Designing a nanobody against RNA polymerase sigma-54 factor

Target sequence: MAAKDLRDCLLIQLSQFDKTTPWLEEARLIISDHLDLLANHDFRTLMRVTRLKEDVLKEAVNLIQSLDRARAVDPDWRT

Starting nanobody sequence: QVQLQESGGGLVQAGGSLRLSCAASGSTRNILFTGWYRQAPGKEREFVAGILRSGGTLYADSVKGRFTISRDNDTVYLQMNSLKPEDTAVYYCAALARDSPDSYDYTNYWGQGTQVTVSS

In silico complex, binder last:
């Protein structure tokens, strides 16, 4: 199934992690409801609307930033 | 597409150390996350530690400060210090990898596991 946008691409990737992996629910929340705040680096508002503590938010964001974007091609795939 | 081989398990006394290795082969550049999971008899499999493609690391609360995950090329290591009888389990390496550049399909690849037994 092809992703329709960035949000969908990120959520598909999260769904493939083993369920016991930490920070999945927190990452899913940010991607689903607040992706614009993350894109604008509005971490203060993100903490307020998600009710996540700063250290938890940092971990969830780190997980999100490690994921593939909506692009179908990664330069490393061509080598 | 990805094959994983765990090694380094064994029997050790409480307080001892072991180092687990997870050697990946195949399409390893497409791995976004490699993790160690464990399953003790009669319990559900649980997360232990993981390393992101970015190098960021994740740990279960029960192992923080005692276990360290690291990566060198296509091999992921789990250094386990200050081992406790509660750490006794089969340890599994798993890698989440993208299946092709043209799809958003990902697969978790699993090793066969390595036994860690910590005697008191």
């Amino acid at each position: 199934m092809a992703a329709k946008d960035l949000r969908d691409c990120l959520l598909i990737q999260l769904s493939q992690f083993d369920k016991t992996t930490p920070w999945l629910e927190e990452a899913r929340l940010i991607i689903s409801d607040h992706l614009d705040l993350l894109a604008n680096h509005d971490f203060r508002t993100l903490m307020r609307v998600t009710r996540l503590k700063e250290d938890v938010l940092k971990e969830a964001v780190n997980l999100i930033q490690s994921l593939d974007r909506a692009r179908a091609v990664d330069p490393d795939w061509r080598t | 597409q990805v094959q994983l081989q765990e090694s380094g398990g064994g029997l050790v006394q409480a307080g001892g150390s072991l180092r687990l290795s997870c050697a990946a082969s195949g399409s390893t550049r497409n791995i976004l996350f490699t993790g160690w999971y464990r399953q003790a008899p009669g319990k559900e499999r649980e997360f232990v530690a993981g390393i992101l493609r970015s190098g960021g690391t994740l740990y279960a609360d029960s192992v923080k400060g005692r276990f360290t995950i690291s990566r060198d090329n296509d091999t992921v290591y789990l250094q386990m210090n200050s081992l406790k009888p509660e750490d006794t389990a089969v340890y599994y390496c798993a890698a989440l990898a993208r299946d092709s550049p043209d799809s958003y399909d990902y697969t978790n690849y699993w090793g066969q596991g390595t036994q860690v037994t910590v005697s008191s």

The target sequence comes from the RNA polymerase sigma-54 factor of Gammaproteobacteria and may represent one domain of it. The site includes target residues Q13, Q16, E59, N62, L63, S66 and R71 in helices, and F17, D18, T20, T21, P22, W23, L67 and D68 in loops. The binder is a 120-residue nanobody, numbered sequentially along its chain rather than by an antibody scheme.

Every structure and every effect on binding here is computed, not measured in an experiment. Each round makes one edit to the binder and compares the result with the best design so far.

Q: What does R53→Y do in CDR2?

A: It brings a large predicted loss. R53 forms a salt bridge with target D68 and a hydrogen bond to the backbone of target S66. Tyrosine lacks arginine's charge and flexibility, which may be why the variant cannot be placed reliably on the target.

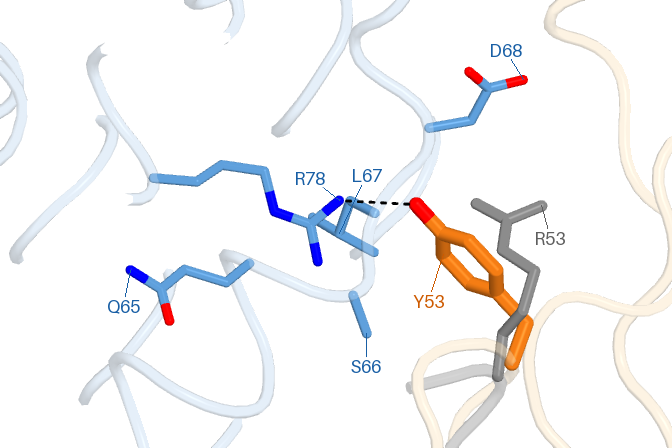
R53→Y near target S66, L67 and D68, with the old side chain in gray, the new one in orange and target residues in blue. The close-ups each come from a single predicted structure, whose polar contacts are dashed; the text goes by what most predictions agree on, which may be fewer bonds.

Q: How does L58→F fare, also in CDR2?

A: Predicted binding is sharply reduced. L58 rests against target P22 and W23, while the model finds no dependable arrangement for the phenylalanine variant. Both residues are hydrophobic, so the larger, flatter ring may simply be a poor fit.

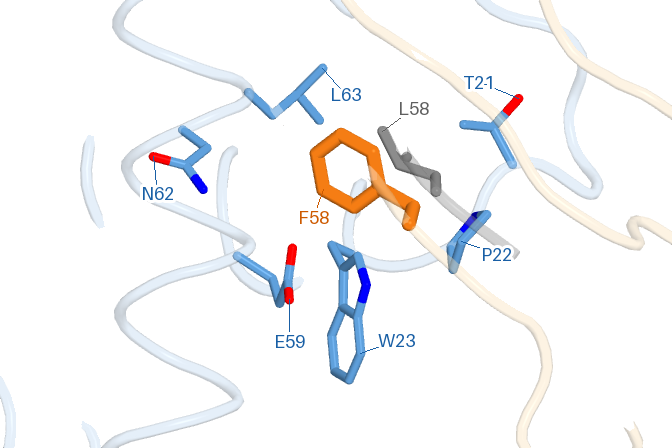
L58→F beside target P22 and W23.

Q: What follows from Y106→T in CDR3?

A: The variant is expected to be a much weaker binder. Y106 lies against target Q13 and Q16 and hydrogen-bonds to target Q13 and D68. Threonine keeps a hydroxyl but is probably too short to span these residues, and the modelled complex becomes uncertain.

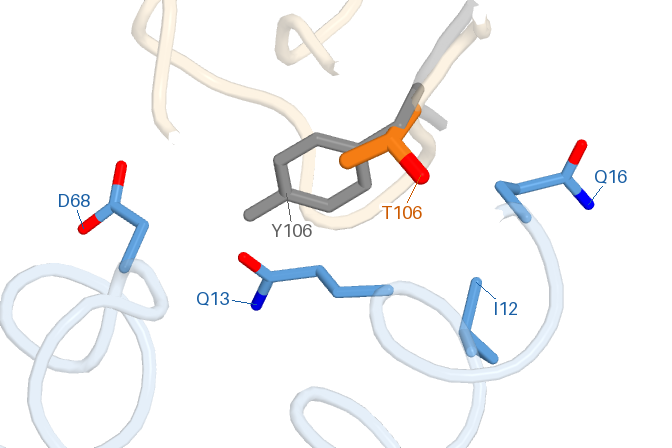
Y106→T with target Q13, Q16 and D68.

Q: What happens when the positive charge is kept, with R53→K?

A: Predicted binding is reduced. Lysine only grazes target D74, making neither the salt bridge to target D68 nor the bond to the S66 backbone. Charge alone appears insufficient, and arginine's broad, hydrogen-bonding tip may be what suits this spot.

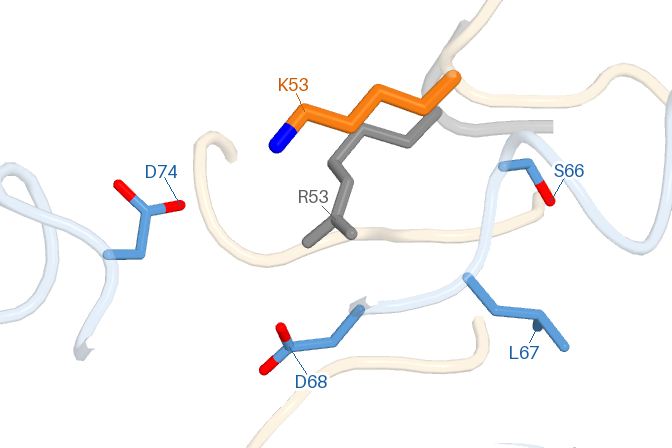
R53→K with target S66, D68 and D74.

Q: How does the design respond to R98→L in CDR3?

A: There is a large predicted loss. R98 pairs with the negative charge of target D68 and leans on target W77. Leucine could offer hydrophobic contact but no charge or hydrogen bonds, and its variant has no trustworthy placement from which to judge further.

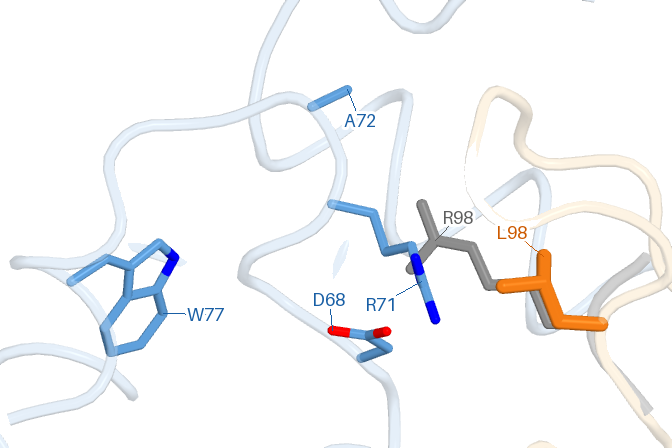
R98→L near target D68 and W77.

Q: What about a different ring, with Y106→H?

A: This design is expected to be a weaker binder, though the drop is smaller than with threonine. Histidine still lies against target Q13 and Q16 and bonds to D68. It gives up the hydrogen bond to Q13 and bonds to Q16 instead, while binder R98 settles against target D68. A polar ring seems able to do part of tyrosine's job.

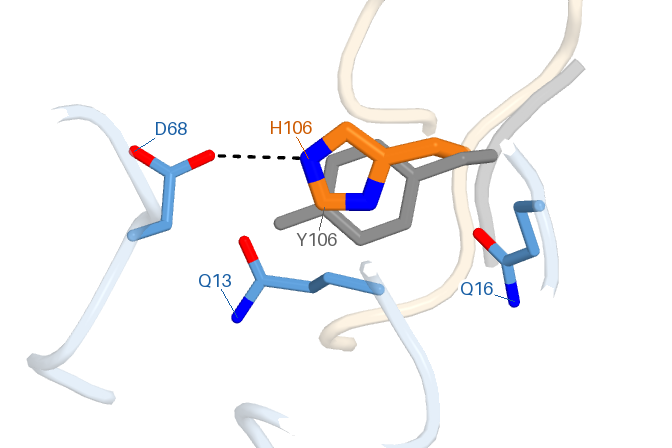
Y106→H among target Q13, Q16 and D68.

Q: What is the effect of P101→S in CDR3?

A: Predicted binding is improved, and the edit is carried forward. P101 sits against target W77, whereas S101 makes a backbone hydrogen bond to target R71. Elsewhere, binder N30 no longer rests on W77, and binder N108 loses its bond to the target Q16 backbone. Replacing proline frees a backbone NH and loosens the chain, which may let the loop settle more favorably.

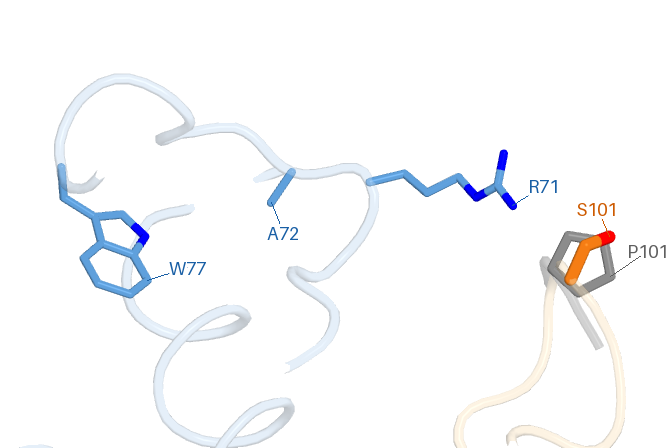
P101→S with target R71 and W77.

Q: With S101 in place, what does R98→N do?

A: Predicted binding falls steeply. R98 now has its salt bridge to target D68 but also lies near the positive charge of target R71. Asparagine removes both interactions and only brushes R71. Binder Y104, Y106 and N108 gain backbone-mediated hydrogen bonds with target Q16, but these apparently do not make up for the long, charged side chain.

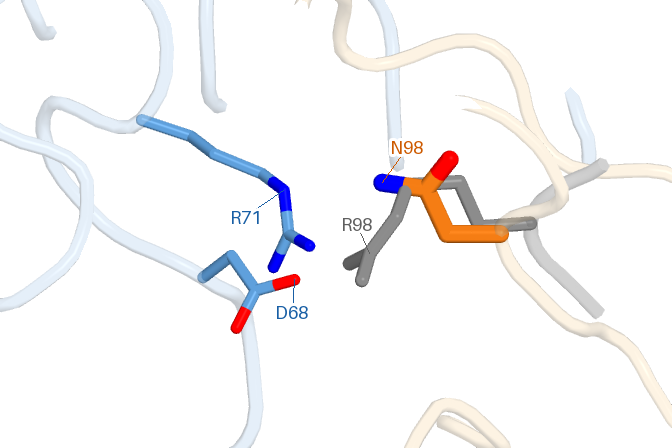
R98→N beside target D68 and R71.

Q: How does Y104→S in CDR3 turn out?

A: It gives a predicted gain and joins S101 in the best design so far. Y104 lies against target C9 and A70, while serine makes only glancing contact with target M1, A2 and I12. The contacts do not explain the gain, though a small residue may be easier for the loop to accommodate.

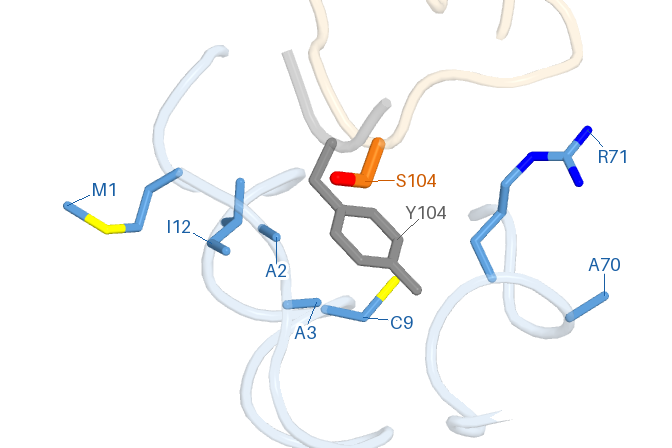
Y104→S with target M1, A2, C9, I12 and A70.

Q: What comes of adding a hydroxyl in CDR1, with F33→Y?

A: Predicted binding is essentially unchanged, and F33 stays. Phenylalanine touches target F17 and T21. Tyrosine keeps only the F17 contact, while neighboring binder L32 picks up contact with target D68. The hydroxyl seems to be tolerated without adding anything.

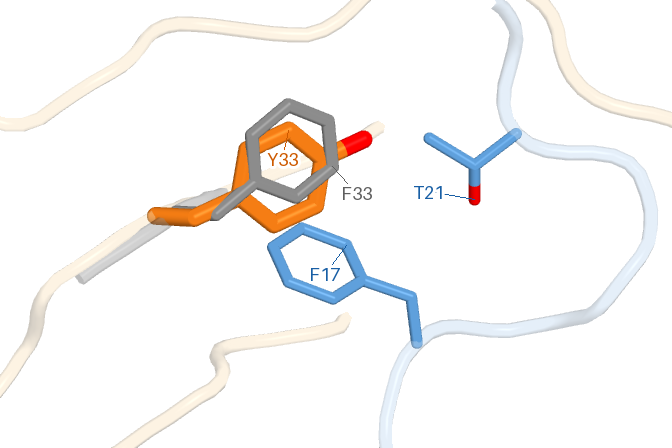
F33→Y next to target F17 and T21.

Q: What does R98→L do now that both serines are present?

A: It again causes a large predicted loss. Arginine is still paired with target D68 and close to target R71, and the leucine variant again cannot be positioned with confidence. Any relief from charge repulsion appears to count for less than what arginine provides.

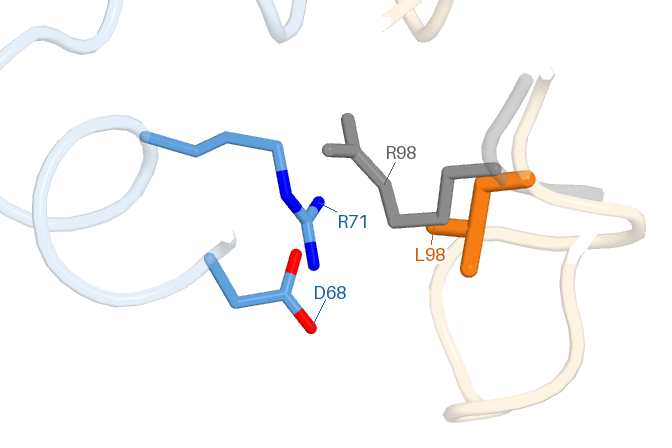
R98→L with target D68 and R71.

Q: What is the result of T28→I in CDR1?

A: The design is expected to be a stronger binder, so I28 is kept. Neither threonine nor isoleucine has a consistent contact with the target, and the changes all appear elsewhere. Binder L32 gains contact with target D68, and binder R53 gains a hydrogen bond to the target L67 backbone. Binder R53 and R98 both lose their salt bridges to D68, and binder Y106 moves off target Q16. An indirect effect on loop shape is possible, but this mixed exchange does not clearly explain the gain.

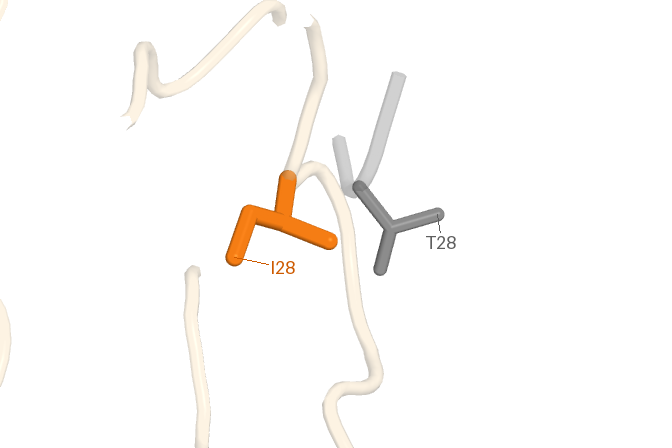
T28→I, with the old binder laid onto the new pose and no target residue close enough to be drawn.

Q: How does D105→Q in CDR3 compare?

A: It leaves predicted binding about the same and is not adopted. Aspartate just skims target R71, and glutamine just skims target I12. With so little contact either way, the negative charge here seems to matter little.

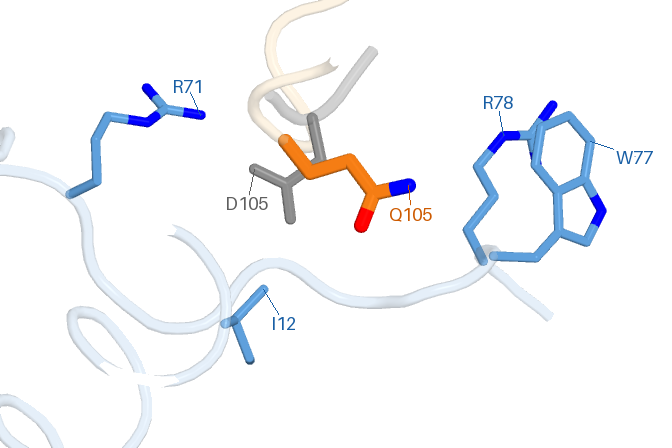
D105→Q with target I12 and R71.

Q: What does a positive charge do at position 106, with Y106→K?

A: Predicted binding is greatly reduced. Y106 now lies against target Q13 and D68 and hydrogen-bonds to D68. Lysine could in principle pair with that aspartate, but no reliable complex emerges. A flexible chain may be a poor substitute for the ring's flat surface.

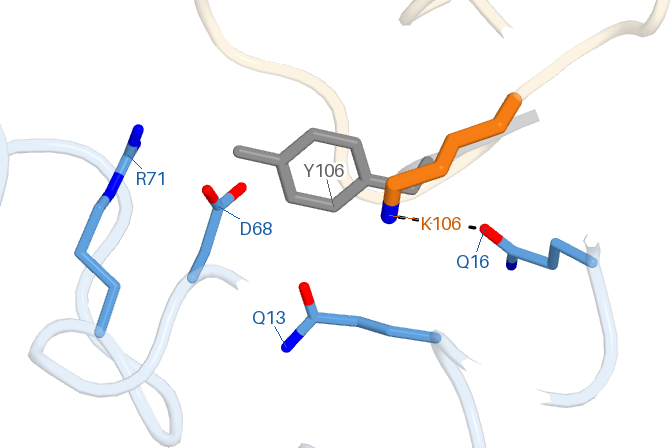
Y106→K near target Q13 and D68.

Q: What happens with a smaller side chain in CDR1, F33→V?

A: A much weaker binder is expected. F33 covers target F17 and T21, and with valine the binder's position becomes uncertain. Since tyrosine is tolerated, the position probably needs the reach of an aromatic ring as well as hydrophobic character.

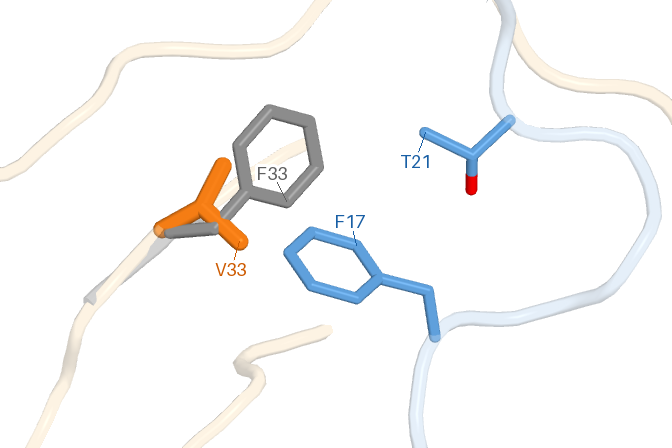
F33→V by target F17 and T21, with the variant laid onto the earlier design's pose.

Q: How does Y106→N perform?

A: The predicted loss is large. Asparagine can form hydrogen bonds, but it probably cannot both cover target Q13 and reach D68 as tyrosine does. The model does not settle on a convincing complex.

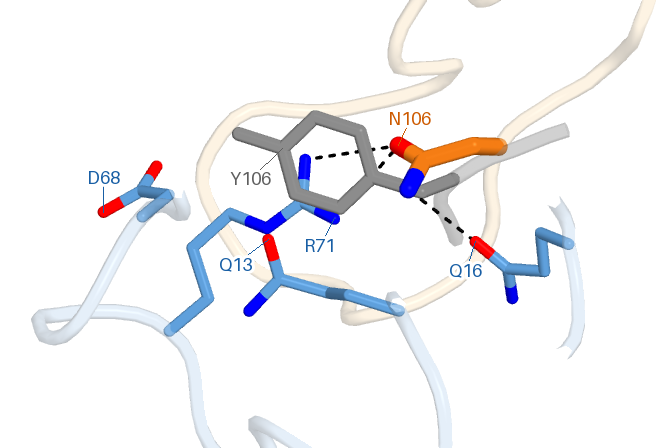
Y106→N with target Q13 and D68.

Q: What does N108→R change in CDR3?

A: Predicted binding drops heavily. N108 makes only light contact with target Q16, F17 and D18. Arginine bonds to the backbone of Q16 and F17 and lies against D18, and binder R98 regains its salt bridge to target D68. However, binder F33 leaves target T21 and binder L58 leaves target W23. The long side chain may win its local contacts by shifting the binder off more valuable ones.

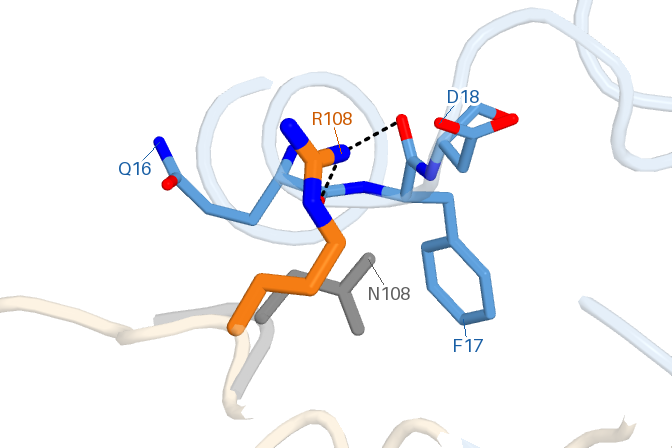
N108→R alongside target Q16, F17 and D18.

Q: What is the outcome of Y106→D?

A: This variant is expected to bind far more weakly. Aspartate removes the ring that meets target Q13 and D68, and no dependable placement is found. Its negative charge may repel D68, although neutral and positive residues without a ring also bring large predicted losses here.

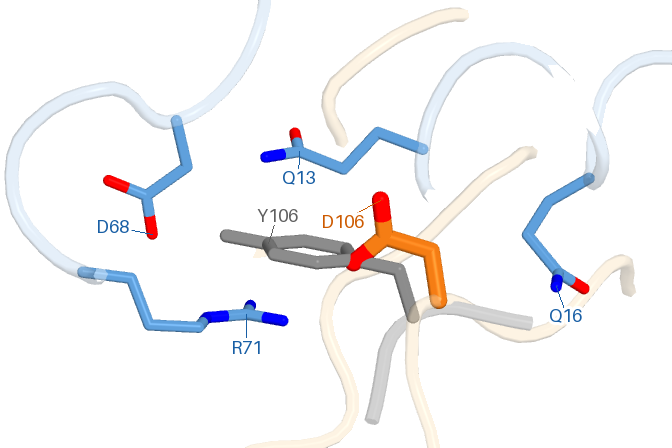
Y106→D near target Q13 and D68.

Q: What does reversing the charge do, with R98→D?

A: It produces a large predicted loss. R98 now rests against target R71 despite their like charges. Aspartate turns that into a salt bridge, but binder L32 loses its contacts with target L67 and D68. Together with the leucine and asparagine results, this suggests that arginine's length and shape help support the surrounding interface.

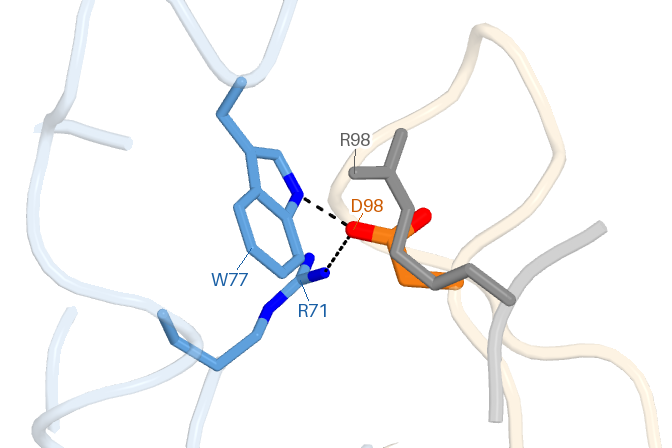
R98→D with target R71 and W77.

The best design overall carries T28→I, P101→S and Y104→S. Its predicted binding is greatly improved over the start, and its interface is modelled with confidence.

Final nanobody sequence: QVQLQESGGGLVQAGGSLRLSCAASGSIRNILFTGWYRQAPGKEREFVAGILRSGGTLYADSVKGRFTISRDNDTVYLQMNSLKPEDTAVYYCAALARDSSDSSDYTNYWGQGTQVTVSS

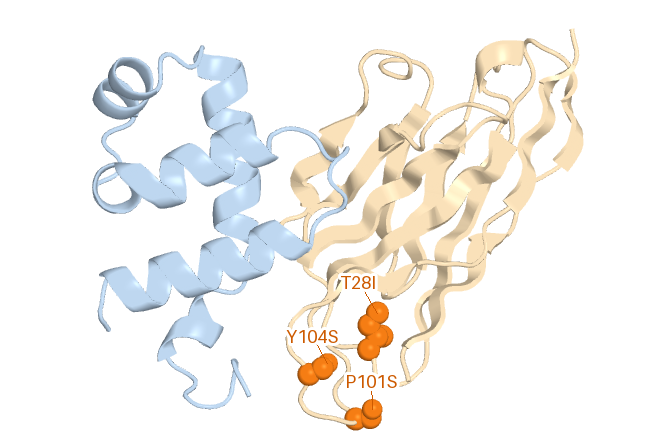
The whole final complex, with the target in pale blue, the binder in pale orange and the side chains that differ from the start as orange spheres.

Q: What does this target want from a binder?

A: The predictions favor an aromatic ring at binder position 33 against target F17 and T21, and leucine rather than phenylalanine at 58 against target P22 and W23. At 106 they favor tyrosine, which meets target Q13 and bonds to D68, with histidine the least costly replacement tried. They also favor arginine at 53, bonded to the target backbone at S66 and L67, and arginine at 98, beside target R71, even though neither ends with a salt bridge.

Other contacts support the modelled interface but are not tested by edits. In the binder's framework, Y37, R45, F47 and W110 engage the target loop from D18 to P22, with R45 forming a salt bridge to D18. Binder L32, L52 and S54 meet the target stretch from N62 to D68, and binder L96 lies against target Q16 and F17.

The predicted gains come from outside this core, with serine at binder positions 101 and 104 and isoleucine at 28. The predictions argue against removing the rings at 33 and 106, replacing either arginine at 53 or 98, or enlarging 58 or 108. They also caution against judging an edit by a new salt bridge or hydrogen bond alone, since it can come at the expense of close contact elsewhere.